# Shaping a minibinder against an actinomycete nucleic acid-binding protein

The target is a nucleic acid-binding protein from Actinomycetes, or possibly one domain of it.

Target sequence: MADTYDFPDSLRQAQLELHQVTADLAALGRTLPWSVVPLPGWSRPDGHWYPSSRPDSPGWTEEQQQQVAALRARALELSATVSTHPFWDTVEKAKVVEARTALKHLHEHGDGHDETTADGTTSA

The binder began as a helical miniprotein of 67 residues.

Starting design: SLSPLEIAIDVAYDLYKEVKGDEFEELEKYLTDEDYKVLGKAFLESPDLNEFIDRLDKYFEEKKKNN

Predicted starting complex, target first:
């Protein structure tokens, strides 16, 4: 769906940072053991569980836990900023969902809008 | 002001989409209000990313088999 809304710079920047924080959280999570606490690995001998196995997990260090907590907290803060932005009060109620969806997809469509010169990294 | 669940839904959506990429983009077209609540609850109840993703992958795979 094409982005047809003129989002304020503050709203665009908050959403782009939220995307970047989310990307950082995903990237960090892919480097971490599958469980926060140390747990033995397993395989499902009775057929089926998706995924069908996990290796032994050493758990997370305190530093890893703090890094994850900080990224989660920042994401929640940005989400609250975006969701409570005054811009939404200017959008007709029937169109708010469509506008929110367009904003969330901003980074996916290569943001070619000329309303701002956003400096944010939009890579996923 | 928004509820904690509504805020978590927003973050969960972005996070799951980031990890799944194209798979989620197709799934997104068919998400129901209940599915969004499941996303938000998974984020709130699964502090670690891997448990969050694993839980949602299982949920949507089961839903896909039933449809």
């Amino acid at each position: 769906m094409a982005d047809t809304y003129d989002f304020p710079d503050s709203l665009r920047q908050a959403q782009l940072e939220l995307h970047q924080v989310t990307a950082d959280l995903a990237a960090l999570g892919r480097t971490l053991p599958w469980s926060v606490v140390p747990l033995p690995g397993w395989s499902r001998p009775d057929g089926h569980w998706y995924p069908s196995s996990r290796p032994d997990s050493p758990g997370w260090t305190e530093e890893q836990q703090q890094q994850v907590a900080a990224l989660r907290a920042r994401a929640l803060e940005l989400s609250a900023t975006v969701s409570t932005h005054p811009f939404w009060d200017t959008v007709e109620k029937a169109k708010v969902v469509e506008a929110r969806t367009a904003l969330k997809h901003l980074h996916e469509h290569g943001d070619g809008h000329d309303e701002t010169t956003a400096d944010g990294t939009t890579s996923a | 002001s928004l509820s904690p669940l509504e805020i978590a839904i927003d973050v969960a959506y972005d996070l799951y989409k980031e990890v799944k990429g194209d798979e989620f983009e197709e799934l997104e077209k068919y998400l129901t209000d209940e599915d969004y609540k499941v996303l938000g609850k998974a984020f709130l109840e699964s502090p670690d990313l891997n448990e969050f993703i694993d839980r949602l992958d299982k949920y949507f795979e089961e839903k896909k088999k039933n449809n």

The site combined a helical face of the target, including T22, A26, R72, L76, S79 and K104, with loops bearing W34, R54 and W60. The binder's first helix lay against the helical face, and the start of its fourth helix reached the loops.

All structures and binding outcomes here were computed, and none was checked by experiment. Each step made several changes to the running best, initially the starting design, and was compared with it.

## Step 1: V11E and L49A

This pair was predicted to bind far worse, and no reliable pose emerged. Binder V11 had rested on target A75 and L76, and binder L49 on target A26 and G29. Glutamate brought charge to one nonpolar patch while alanine shrank the cover on the other, and either could have been costly.

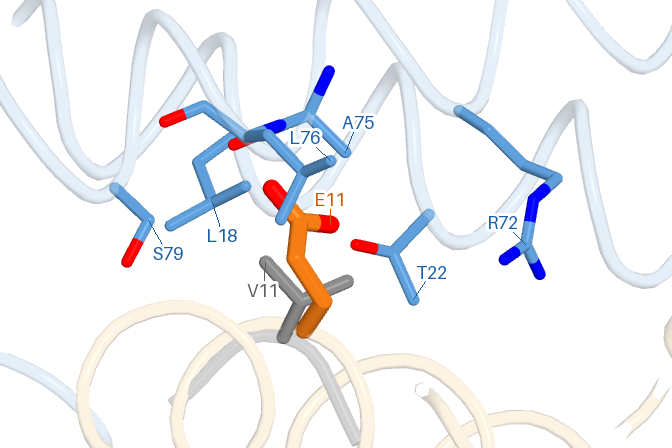
V11E laid onto the earlier pose near target A75 and L76, with the old side chain gray, the new one orange and target residues blue. These views use one predicted model apiece and draw its polar contacts as dashes; some don't hold up in repeat predictions, and the text doesn't count them.

## Step 2: D10W, F43Q and S46Q

Predicted affinity fell sharply, leaving the binder's position uncertain. Binder D10 had hydrogen-bonded to target S79 and formed salt bridges with R100 and K104, which tryptophan cannot do. Binder F43 had packed against target R72 and L76, while S46 only grazed R72. Losing the charge or the ring seems the likeliest cause.

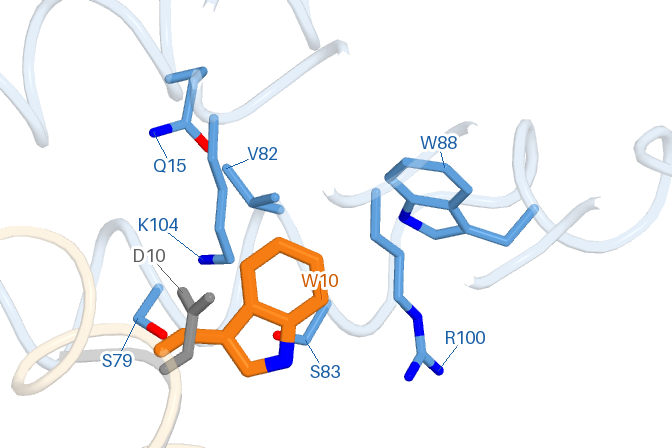
D10W with target S79, R100 and K104.

## Step 3: I7R, D10Y and E18M

Predicted affinity decreased greatly, with no dependable pose. Binder I7 had covered target L76 and A80, and binder E18 had lain against target A23 and A26. Adding arginine while removing D10's negative charge may have made this helix a poor match for the target's basic R100 and K104.

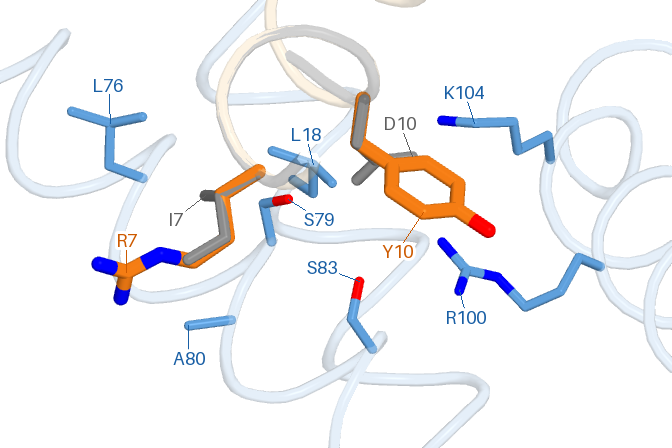
D10Y and I7R laid onto the earlier pose near target L76, A80, R100 and K104.

## Step 4: K17R, E18L and K58S

The variant was predicted to bind much worse and could not be placed with confidence. Binder K17 had paired with target E108, E18 had touched target A23 and A26, and binder K58 had no lasting partner. Arginine keeps the charge and leucine should suit alanines, so these contacts do not explain the loss.

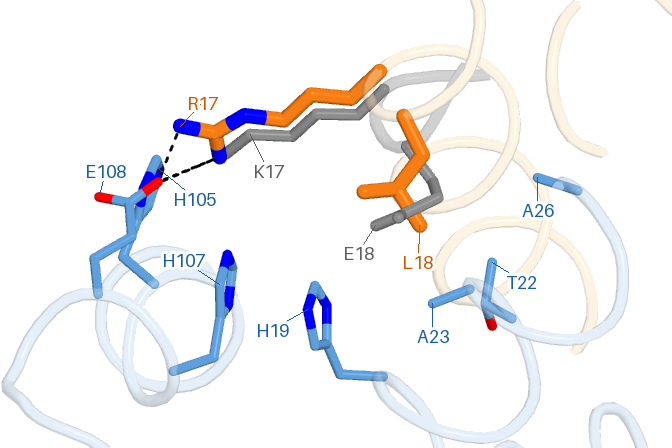
E18L and K17R with target A23, A26 and E108.

## Step 5: V11N and E18Y

These changes brought a large fall in predicted affinity and no trustworthy pose. Asparagine put a polar amide where the binder's valine had met target A75 and L76, a surface offering it few hydrogen bonds. Tyrosine may also have been too bulky beside target A23 and A26.

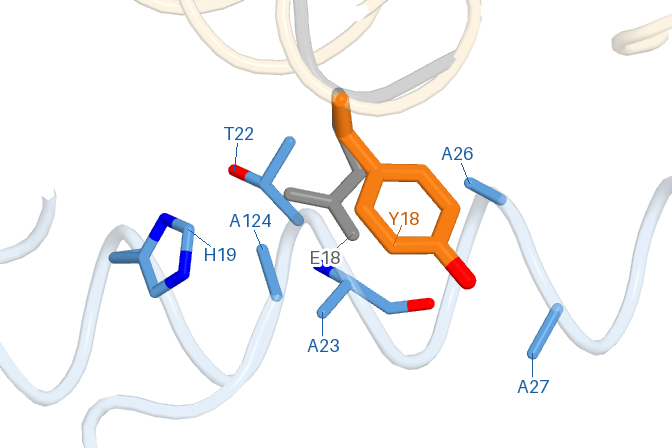
E18Y laid onto the earlier pose near target T22, A23 and A26.

## Step 6: D10E, E18D and L49I

Predicted affinity dropped steeply, and the docking was unresolved. All three changes preserved chemical character but altered length or branching. This suggests that shape mattered in at least one of the binder's contacts: D10 with target S79, R100 and K104, E18 with A23 and A26, or L49 with A26 and G29.

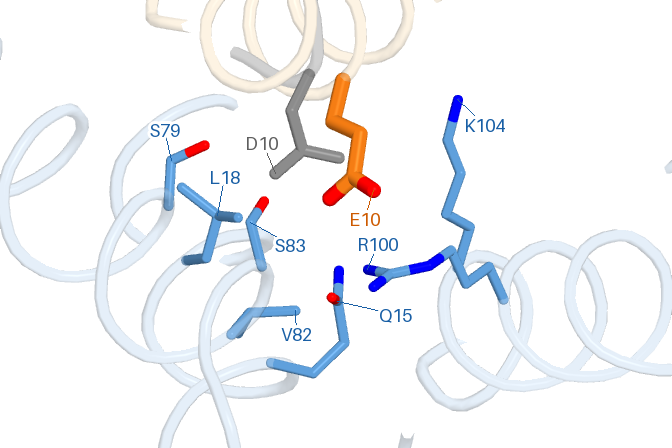
D10E with target S79, R100 and K104.

## Step 7: S46Y and K58E

This design was predicted to bind far better and became the running best. Binder Y46 only brushed target R72, as serine had, and binder E58 came lightly against target Y50. Meanwhile, binder P47 gained packing on target R72. Tyrosine may have settled the binder's loop, or glutamate may have suited the target's nearby R54, but neither change was tested alone.

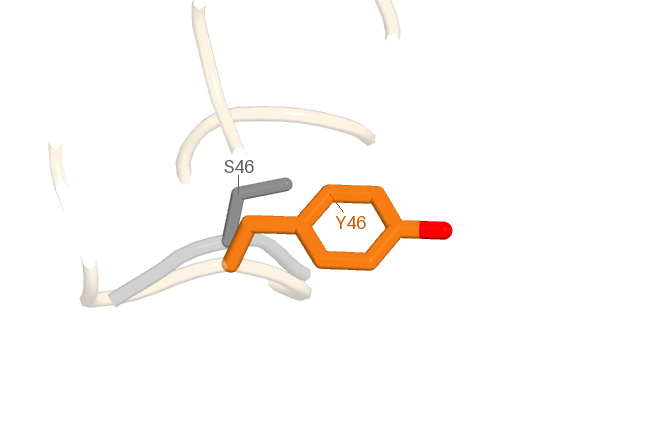
S46Y, with no target residue close enough to be drawn.

## Step 8: K20T and Y46E

Predicted affinity fell a long way. Binder E46 made a backbone hydrogen bond to target R72, but position 20 lost its faint contact with target Y50, and binder D57 stopped packing on that same ring. The new bond evidently did not make up for whatever the lysine or tyrosine had provided.

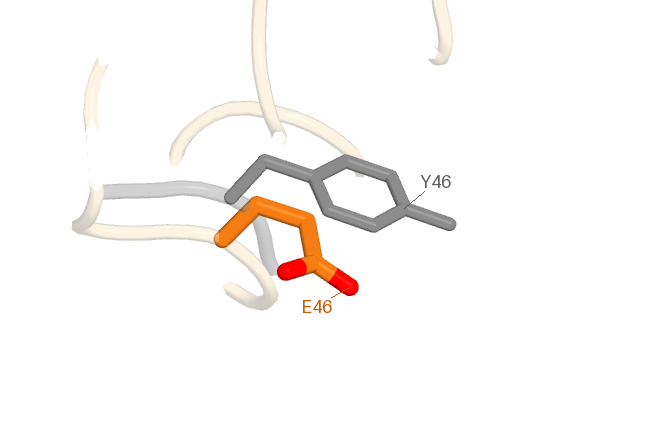
Y46E, with no target residue near enough to show.

## Step 9: D10L and P47D

The pair was predicted to bind much worse, with no credible pose. Leucine could not reproduce binder D10's polar bonds to target S79, R100 and K104. Aspartate might have attracted target R72, but it replaced the proline that packed there and probably stiffened the binder's loop.

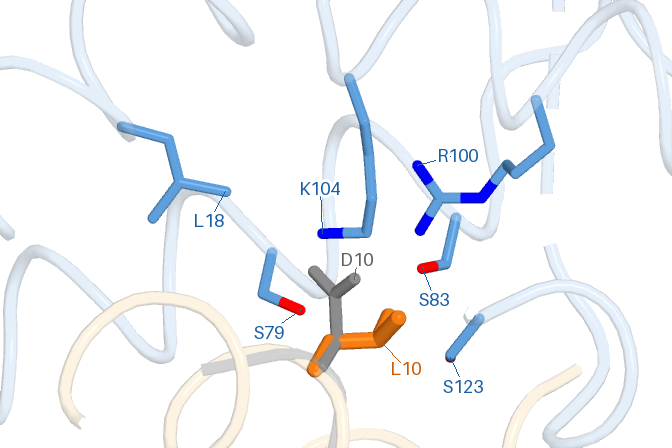
D10L laid onto the earlier pose near target S79, R100 and K104.

## Step 10: I7T and V11L

A large decrease in predicted affinity followed, and the binder found no definite position. Threonine offered less nonpolar surface to target L76 and A80 than binder I7 had. Leucine kept position 11 hydrophobic, but its longer side chain may have crowded target A75 and L76.

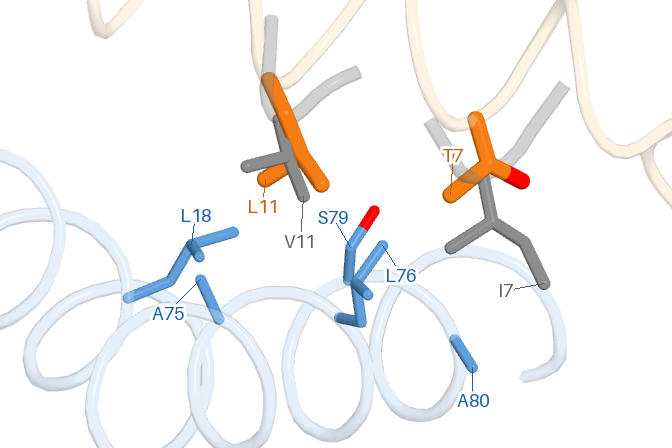
V11L and I7T with target A75, L76 and A80.

## Step 11: I9P, Y36M and D54N

Predicted affinity decreased sharply. Binder D54 had packed on target P51 and formed a salt bridge with target R54, whereas neutral asparagine barely reached either. Binder positions 9 and 36 made no steady contact before or after, though a proline within the first helix could have distorted the fold.

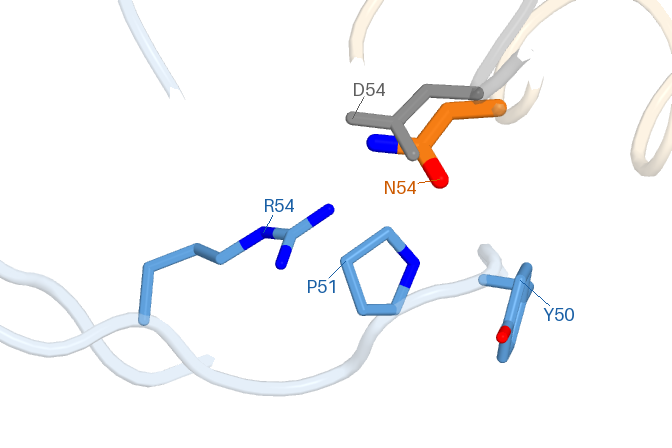
D54N with target Y50, P51 and R54.

## Step 12: Y46S, P47L and L49F

This combination was predicted to bind far worse and yielded no reliable complex. It removed both the binder's Y46 and the proline resting on target R72. Phenylalanine may also have been too large where binder L49 had fitted against target A26 and G29.

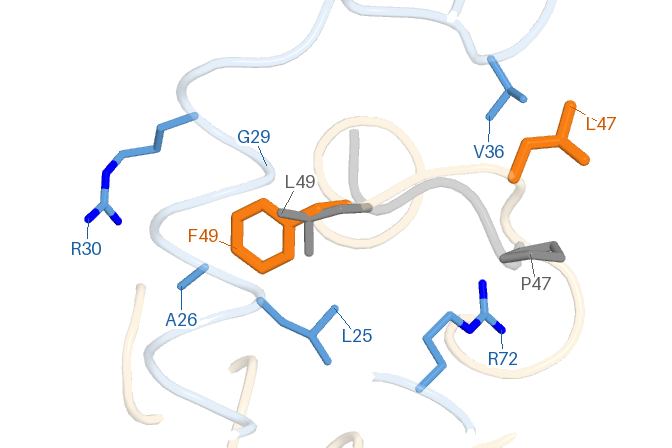
L49F and P47L with target A26, G29 and R72.

## Step 13: I7P and K17G

Predicted affinity fell heavily. Binder P7 kept the backbone hydrogen bond to target S79 and packed on S79 and A80, but no longer on L76. Position 17 lost its slight contact with target H105, and binder L2 came away from target S83. Proline and glycine both tend to destabilize helices, which may have unsettled this one.

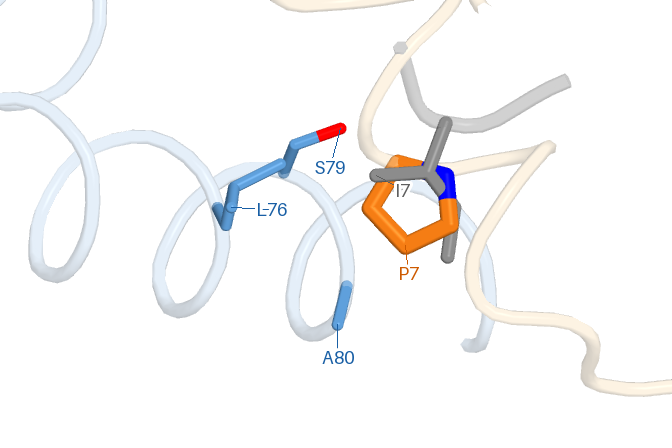
I7P with target L76, S79 and A80.

## Step 14: K17Y, K41E and Y46T

The result was predicted to bind much worse. Binder Y17 packed on target H105, which lysine had only skimmed. Binder position 41 stayed clear of the target, and T46 grazed target R72 as tyrosine had. The contacts leave the loss unexplained, although it fits an indirect role for Y46.

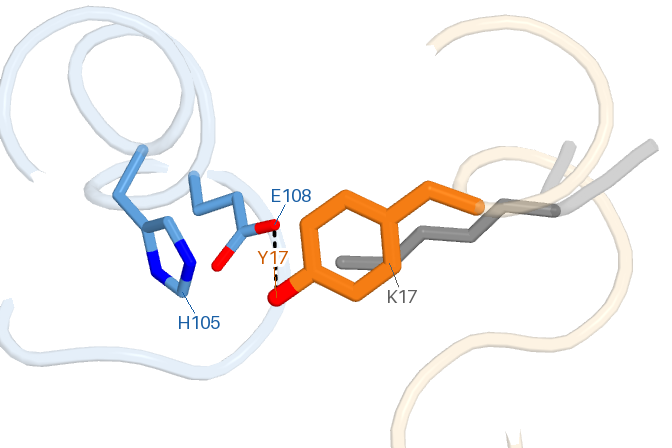
K17Y with target H105 and E108.

## Step 15: L5F and Y46A

Predicted affinity decreased greatly, and the pose became uncertain. Binder L5 had no steady target contact, and Y46 had only a marginal one with target R72. The tyrosine may have supported its own loop, but an effect of F5 cannot be excluded.

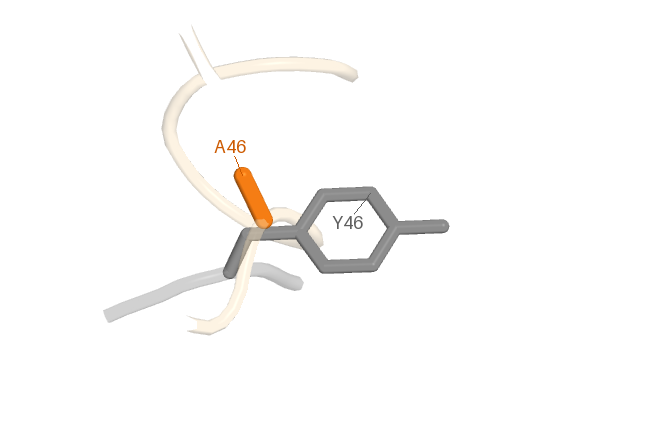
Y46A, with no target residue within drawing range.

## Step 16: E28K and P47E

These changes were predicted to make binding far worse, leaving no convincing pose. Binder E28 had no stable partner in the running best, while P47 packed on target R72. As in step 9, an acid replaced the proline, suggesting that the ring's shape served better than an opposite charge.

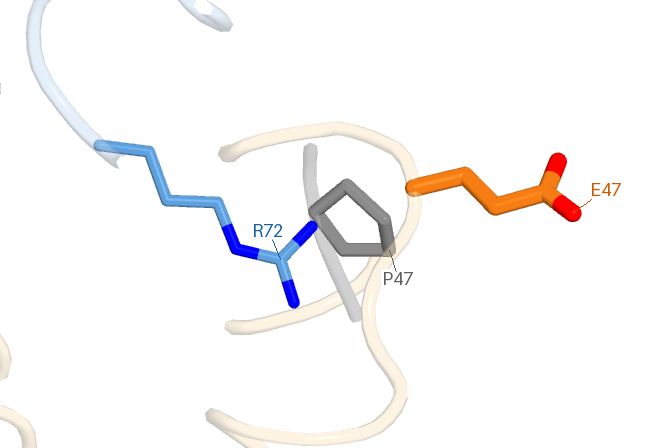
P47E with target R72.

## Step 17: V11E and E18K

Predicted affinity fell steeply, with no secure placement. Glutamate again put charge against target A75 and L76, where burying it would probably be expensive. Lysine simultaneously reversed the binder's charge beside target A23 and A26, so the two effects cannot be separated.

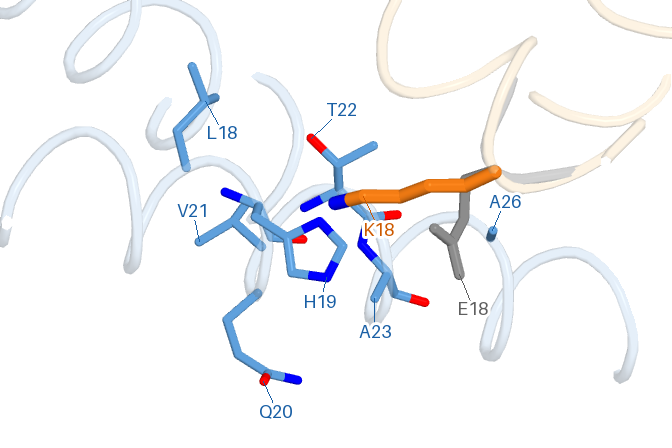
E18K laid onto the earlier pose near target T22, A23 and A26.

## Step 18: I7A, D48S and E61D

Predicted affinity rose, and this became the running best. Binder A7 gave up packing on target L76 and A80 but kept the backbone hydrogen bond to S79. Binder S48 lost aspartate's contact with target V36, stayed against W60 and hydrogen-bonded to the backbone of W34. Binder position 61 remained out of contact.

Elsewhere, binder Y13 gained packing on target K104, and binder N50 on target R54. A small, neutral hydroxyl may have suited the tryptophan-bearing loops better than a carboxylate, though no change can be credited alone.

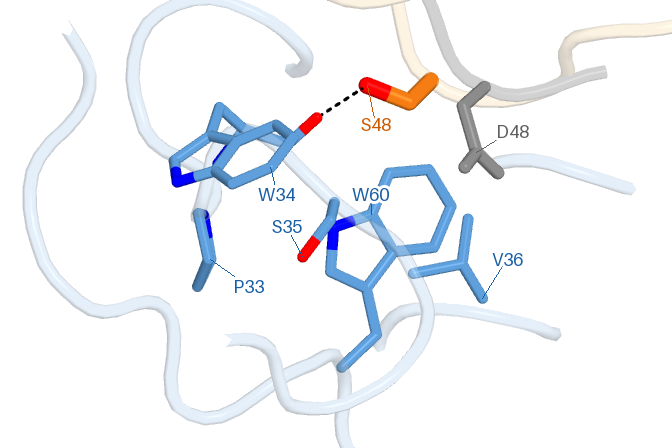
D48S with target W34, V36 and W60.

## Step 19: V11T, P47Q and D61S

This variant was predicted to bind far worse. Binder T11, though shaped like valine, only brushed target L18, A75, L76 and S79. Binder Q47 left target R72 for faint contacts with V36 and W60, while binder Y46 packed on R72 instead. Position 61 still had no partner, so the loosened packing at 11 and 47 is the likelier cause.

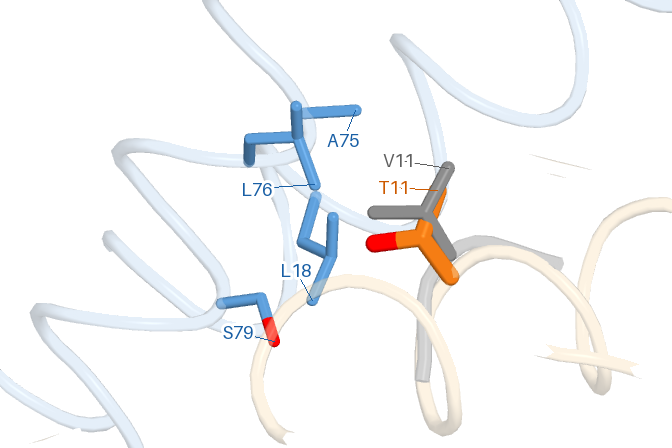
V11T with target L18, A75, L76 and S79.

## The final design

The best design overall came from step 18 and carried I7A, S46Y, D48S, K58E and E61D. It was predicted to bind far better than the start, with a confidently modelled interface.

Final sequence: SLSPLEAAIDVAYDLYKEVKGDEFEELEKYLTDEDYKVLGKAFLEYPSLNEFIDRLDEYFDEKKKNN

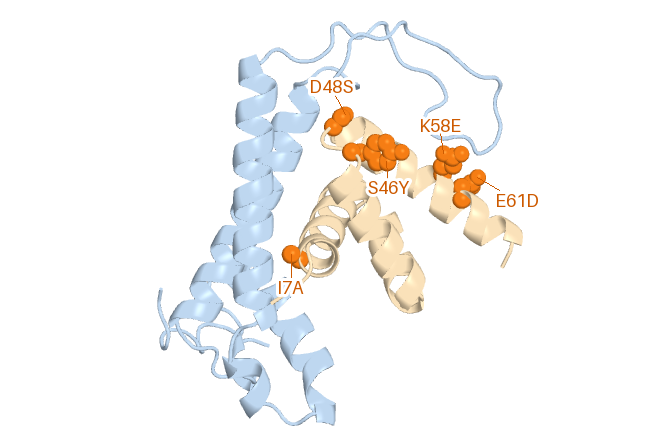
The final complex, with the target pale blue, the binder pale orange and side chains that differ from the start as orange spheres.

## What this target wants from a binder

The predictions favored closely fitted nonpolar side chains on the target's helices: binder V11 on A75 and L76, L15 on T22 and A26, F43 on R72 and L76, and L49 on A26 and G29. Alanine sufficed at binder position 7, whose backbone bonded to target S79.

They also favored acids facing the target's basic residues. Binder D10 and D14 paired with target K104, D10 also hydrogen-bonded to target S83, and binder D54 paired with target R54. In the binder's loop, they favored Y46, a rigid P47 against target R72, and a small polar S48 bonding to the backbone of target W34.

Since changes always came in groups, these preferences are inferences. The predictions argued against polar or longer side chains at binder position 11, resizing or rebranching L49, replacing D10, E18, Y46 or P47, and putting proline or glycine in the first helix.